Biochemist: How does this 90-residue minibinder sit on its target, a polymerase nucleotidyl transferase domain-containing protein from Candidatus Shapirobacteria?

Target: MSPNNYYQTLRRFADEIGKHGISIQAMYFFGSRAKGDEKQSSDMDVCVVSPDFSGDRVEDLKQLYKLAGHISLFIEPHSFLPEEFDDKYNFLAQEIKRTGIKII

Starting binder: QLEEALEALDIFIKKLSAKGSIRDLENLSEDAQEAAIEFIKQVEKNVEKSEIKEIKKTIESKIKEFKEKGNKKSAEFLRRILRFLKVFLQ

Backbone model:
């Protein structure tokens, strides 16, 4: 198993997102696989921060899942507006910043 | 147009069951992955929301077949397909 396979896959995901008019302010790979705990068929948790998301969580995630489905079915995307990601009371955002791997 | 998605599913199932199609925990073979992506695109293009139940039932039947044959990796991958369909088609 190559540890660099996730990086190439997530760069392709980022390119796909950009082609669809969503500018990426930041992208983080996080969760169990980013921590090296991918013992079983775990997904790649991917945080995408963009001011171009609508703010409707359901619609933003549906868009990301569509784009991920063109790249890899193992990508589990998570959308953040910049203000959500910068919110110091957002526990998930703080954990991602602390333990995630910055792709963009 | 449902028939086109079912044909793509059949191609994907055949490639998914081929020897060596699942190489590691993260990826299918290139052929199986391409067939899976093509199936997803055909569903998006050609299948109405009212028709999703038929696609779901077909995949569930194939999952059961793979489990009965002891092919857990193929069954697990088909469960991931169901997850994608549930999320991005709603």

Structural biologist: Mostly through its fourth helix, where F77, I81, F84, V87 and F88 cover the target's stretch from Y65 to F74, and R80 and R83 form salt bridges with target D43. The binder's second helix rests against target H70, and its loop residue E26 pairs with target R33. All structures and binding changes here are computed predictions, not measurements. Each mutant is compared with the baseline, the best binder so far.

Biochemist: Binder Q33 grazes target I71 and S72, while F88 lies against target K66. Should Q33I+F88E be considered a gain-of-binding mutant?

Structural biologist: No, it is predicted to lose binding, and it has no reliable placement on the target. Glutamate near lysine looks attractive, but a nonpolar partner may better suit the lysine's hydrocarbon stem. Either swap could be responsible.

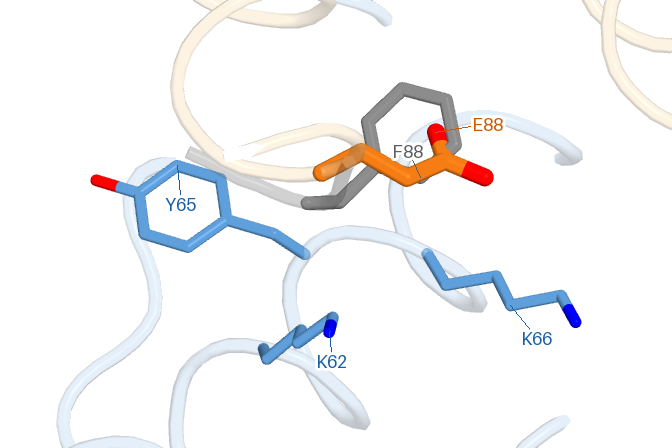
F88E beside target K62, Y65 and K66, with the old side chain gray, the new one orange and target residues blue. Only one of the repeated predictions is pictured each time, with dashes for its possible hydrogen bonds; the text follows the consensus of the predictions, so the two can differ.

Biochemist: Binder F77 touches target L73 and F74, and R83 pairs with target D43. Would you expect F77Q+R83H to loosen the hold?

Structural biologist: Yes, the predicted hold loosens, and the binder's position becomes uncertain. Giving up a hydrophobic contact and a charge pair together could explain that.

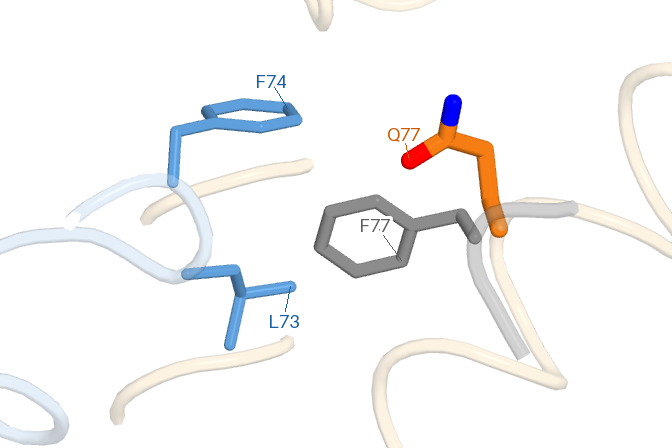
F77Q beside target L73 and F74.

Biochemist: Binder F84 nestles among target Y65, A68, G69 and L73. With F77M+F84L, which also replaces the ring against target L73 and F74, would the complex be more or less stable?

Structural biologist: Less stable, by prediction, with no clear docking arrangement. Both replacements remain hydrophobic, so ring size or shape probably matters in at least one position.

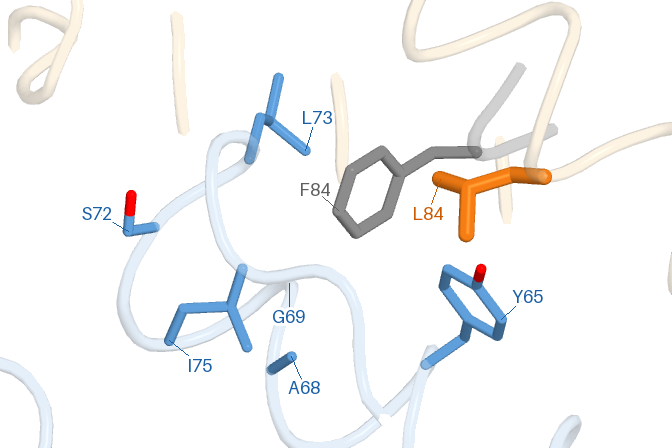
F84L among target Y65, A68, G69 and L73.

Biochemist: Is R83H alone, replacing that partner of target D43, a stronger or weaker binder than the baseline?

Structural biologist: Weaker in the model, and its contacts cannot be trusted. Histidine is shorter than arginine and mostly uncharged, so it probably cannot maintain the salt bridge.

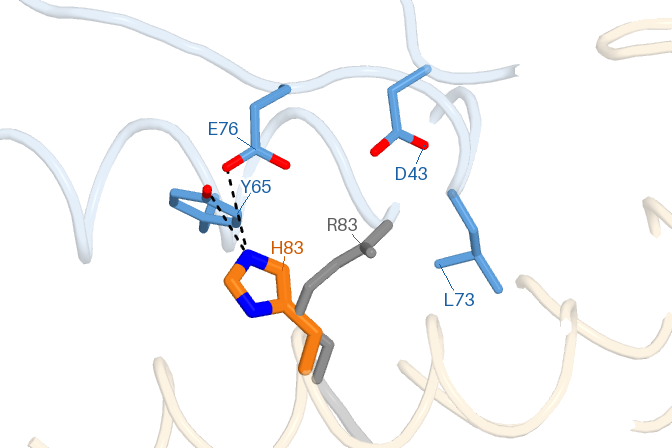
R83H near target D43, Y65, L73 and E76.

Biochemist: Binder N27 sits in a loop without consistent target contact. Is N27I likely to make the binder stickier?

Structural biologist: No, it is predicted to be less sticky, with no settled placement. The contacts don't explain this loss.

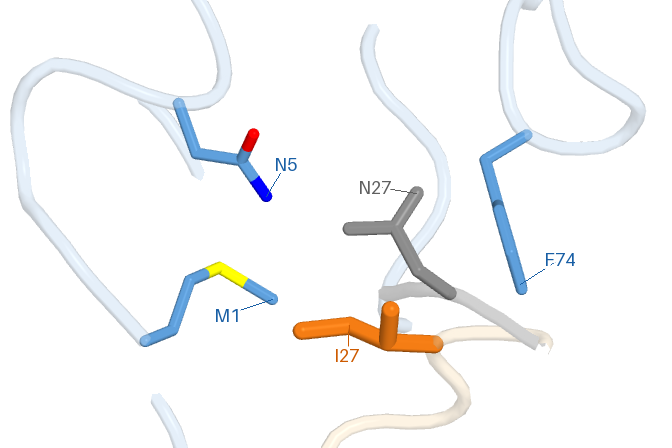
N27I near target M1, N5 and F74.

Biochemist: Its neighbor E26 forms the salt bridge to target R33. Should E26M count as a gain of binding?

Structural biologist: No, it loses predicted binding, and where it sits is unclear. Methionine offers length without charge, which suggests that an acid is useful here.

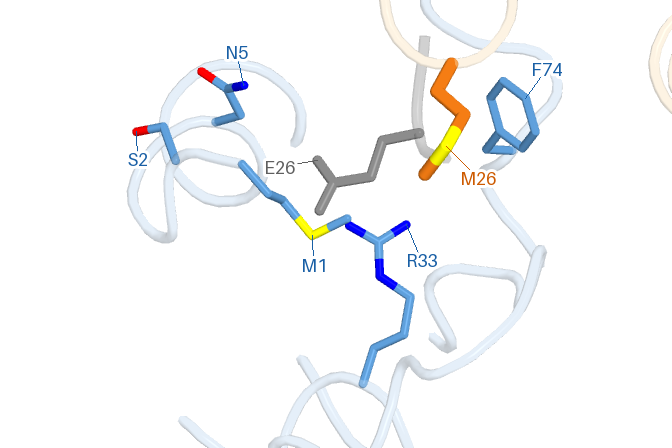
E26M laid onto the earlier design's pose, near target R33 and F74.

Biochemist: E44, in the binder's second helix, only brushes target K66 and H70. Would you expect E44G to loosen the hold?

Structural biologist: Yes, the computed hold loosens, leaving no dependable arrangement. Glycine may destabilize the helix, or the acid may have offered some attraction to target K66.

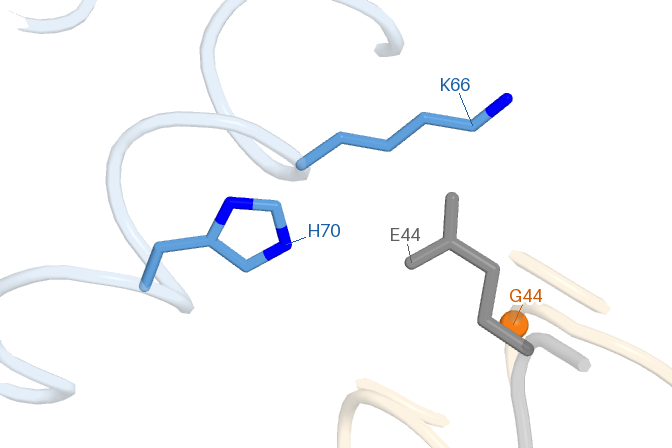
E44G overlaid on the earlier design's pose, beside target K66 and H70.

Biochemist: Binder R80 pairs with target D43 and leans on target F74, while E26 pairs with target R33. Would E26V+R80Q make the complex more or less stable?

Structural biologist: Less stable is the prediction, and the new contacts are uncertain. Removing charges from two salt bridges is a plausible cause, though their shares can't be separated.

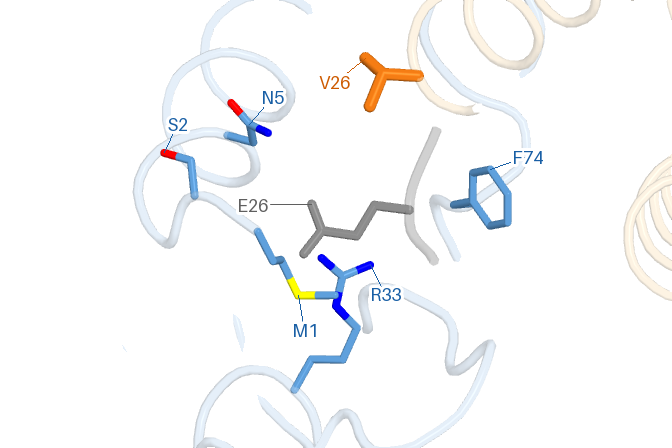
E26V placed on the earlier design's pose, near target R33 and F74.

Biochemist: Back to binder F88, lying against target K66. Is F88M stronger or weaker than the baseline?

Structural biologist: Stronger, as modelled, so it becomes the baseline. M88 keeps the contact with target K66. Its flexible, nonpolar chain may fit along the lysine more comfortably than a rigid ring does.

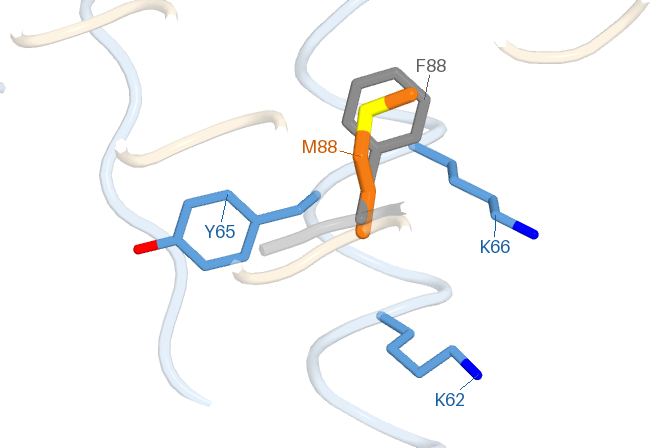
F88M beside target K62, Y65 and K66.

Biochemist: Is R83Y+M88D likely to make the binder stickier? It replaces the partners of target D43 and K66.

Structural biologist: No, it is expected to be far less sticky, with no convincing placement. Tyrosine cannot form the salt bridge, and aspartate offers little nonpolar surface while suiting helices poorly. Both may contribute.

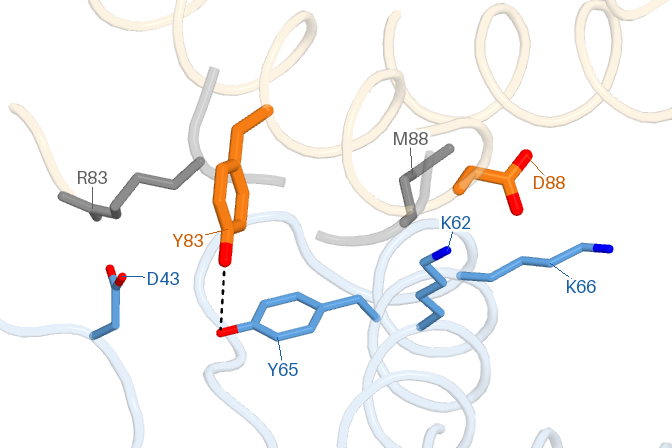
R83Y+M88D with target D43, K62, Y65 and K66.

Biochemist: Binder E26 pairs with target R33, and I40, in the second helix, skims target G69 and L73. Should E26D+I40V be considered a gain of binding?

Structural biologist: Yes, it gains predicted binding, and both swaps enter the baseline. D26 keeps the salt bridge and adds contact with target F74. V40 settles against target L73, and binder E44 now meets target K66. Shorter side chains may permit closer seating, but neither swap can take sole credit.

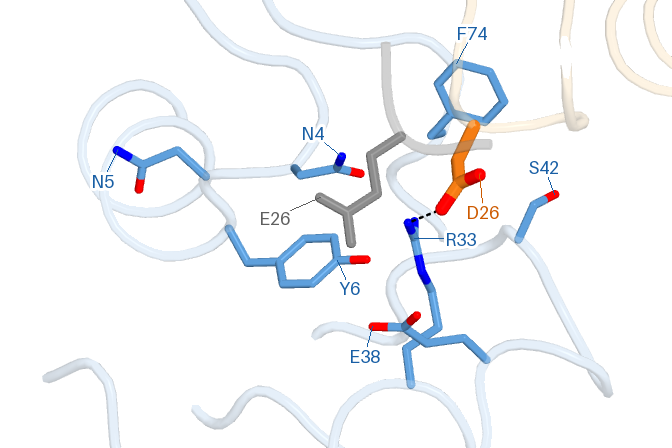
E26D near target R33, S42 and F74.

Biochemist: With binder E44 against target K66, and F84 among target Y65, A68, G69 and L73, would you expect E44K+F84V to loosen the hold?

Structural biologist: Yes, the predicted hold loosens greatly, and no trustworthy arrangement emerges. Lysine could repel target K66, while valine is probably too small to fill the ring's place.

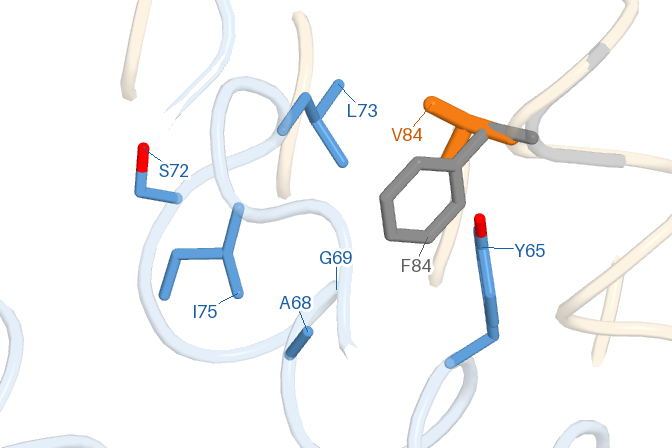
F84V laid onto the earlier design's pose, among target Y65, A68, G69 and L73.

Biochemist: If F77V alone replaced the binder's ring against target L73 and F74, would the complex be more or less stable?

Structural biologist: Less stable in the prediction. V77 makes no lasting target contact. Binder V40 shifts from target L73 to G69, and binder A36 picks up target L73. Valine seems too short, and the rearrangement apparently doesn't compensate.

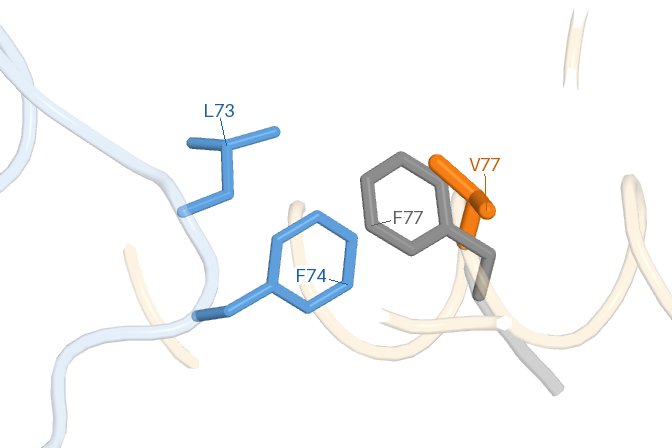
F77V beside target L73 and F74.

Biochemist: The binder's terminal Q90 touches target V58 and K62, hydrogen bonding to the former's backbone and through its own backbone to the latter. F84 still contacts target Y65, A68, G69 and L73. Is F84Y+Q90L stronger or weaker than the baseline?

Structural biologist: Far weaker, by prediction. Y84 gains hydrogen bonds to the backbone of target S72 and I75, but loses target A68 and G69. L90 touches only target V58, with both hydrogen bonds gone. The added hydroxyl may displace the ring, or the terminal losses may dominate. New hydrogen bonds need not mean a better interface.

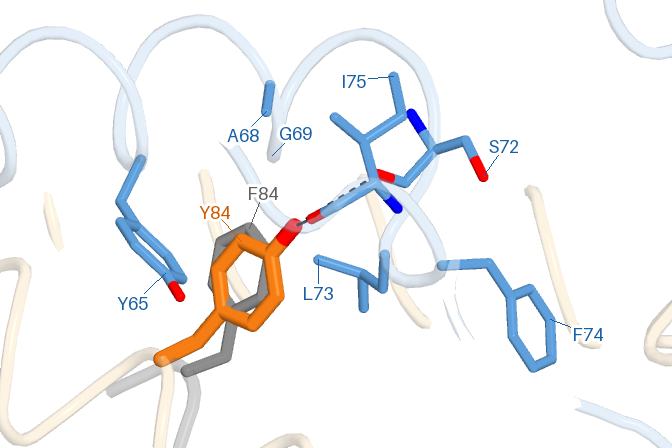
F84Y among target Y65, A68, G69, S72, L73 and I75.

Biochemist: Binder loop residue L28 and R80 both touch target F74, and R80 also bonds with target S42 and D43. Is L28A+R80V likely to be stickier?

Structural biologist: No, much less sticky in the model. A28 has no consistent contact, and V80 touches only target L73, although binder R83 gains a hydrogen bond to that residue's backbone. Losing the polar links while uncovering target F74 probably outweighs those additions.

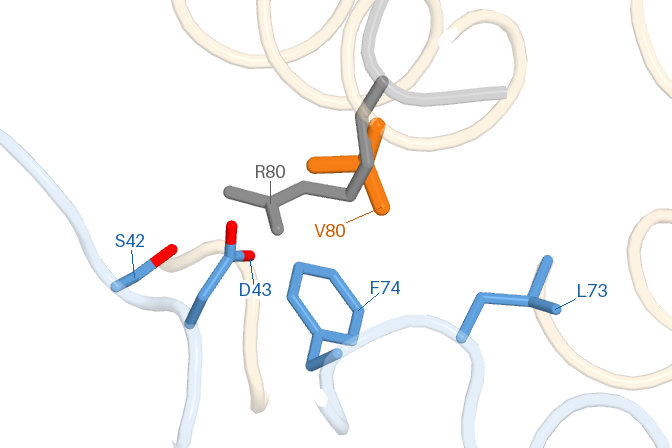
R80V near target S42, D43, L73 and F74.

Biochemist: In the binder's second helix, E30 has no regular target contact and K41 rests on target H70. Should E30L+K41R count as a gain of binding?

Structural biologist: No, predicted binding is about the same, so the baseline stays. L30 remains out of contact and R41 only grazes target H70, suggesting some tolerance at these positions.

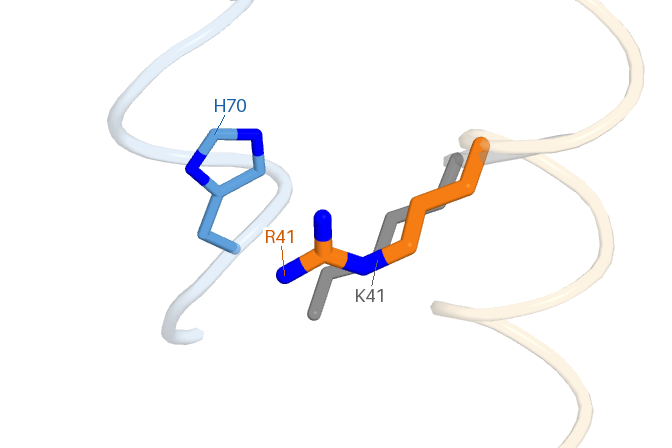
K41R beside target H70.

Biochemist: Binder R80 engages target S42, D43 and F74, while I81 sits against target L73. Would you expect R80K+I81V to loosen the hold?

Structural biologist: No, the predicted hold tightens, and both swaps join the baseline. K80 preserves the hydrogen bond to target S42, the salt bridge to target D43 and the contact with target F74. V81 only brushes target L73. Slimmer side chains might ease crowding, but the contacts don't explain the gain or show which swap supplies it.

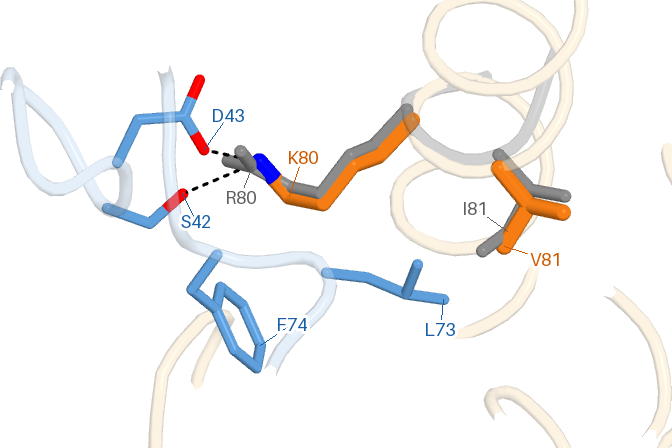
R80K+I81V with target S42, D43, L73 and F74.

Biochemist: Binder L28 leans on target F74. With L28V, would the complex be more or less stable?

Structural biologist: More stable, as computed, and the swap is kept. V28 has only a glancing contact with target F74, but binder I37 now meets target L73, and binder K80 hydrogen bonds to that leucine's backbone. The benefit may be indirect, with a smaller loop residue letting the helices settle closer.

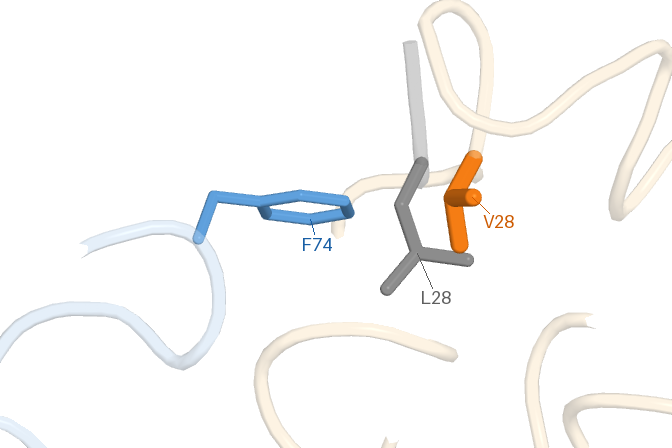
L28V beside target F74.

Biochemist: Which design comes out best overall?

Structural biologist: The one carrying E26D+L28V+I40V+R80K+I81V+F88M. It is predicted to bind far better than the starting design, with a confidently modelled interface.

Its sequence is: QLEEALEALDIFIKKLSAKGSIRDLDNVSEDAQEAAIEFVKQVEKNVEKSEIKEIKKTIESKIKEFKEKGNKKSAEFLRKVLRFLKVMLQ

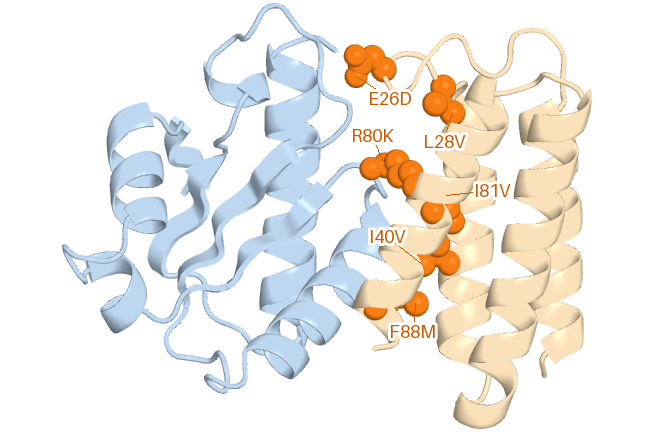
The whole final complex, with the target pale blue, the binder pale orange and side chains that differ from the start as orange spheres.

Biochemist: So what does this target want from a binder?

Structural biologist: The predictions favor nonpolar cover over target Y65, A68, G69, L73 and F74. Binder F84 and F77 supply much of it, and phenylalanine is favored at both, although only position 77 has a swap on its own. At binder 88, they prefer methionine against target Y65 and K66. Around that core, they favor compact valines at binder 28, 40 and 81, with the evidence for the latter two coming from paired swaps.

Among polar positions, they favor a positive side chain at binder 80 facing target D43, arginine at 83, and acids at 26 and 44. Those partnerships can shift. In the final model, binder D26 hydrogen bonds to the backbone of target S42 instead of pairing with target R33, and R83 no longer shows its salt bridge. Binder E44 touches target K66 and hydrogen bonds to target H70, while Q90 meets target V58 and K62.

The predictions argue against shrinking the two phenylalanines or putting glycine at binder 44. Less directly, through paired swaps, they also discourage tyrosine at 84, an acid at 88 and removing the charge at 80. They favor modest trimming that preserves each side chain's chemistry around an intact aromatic core.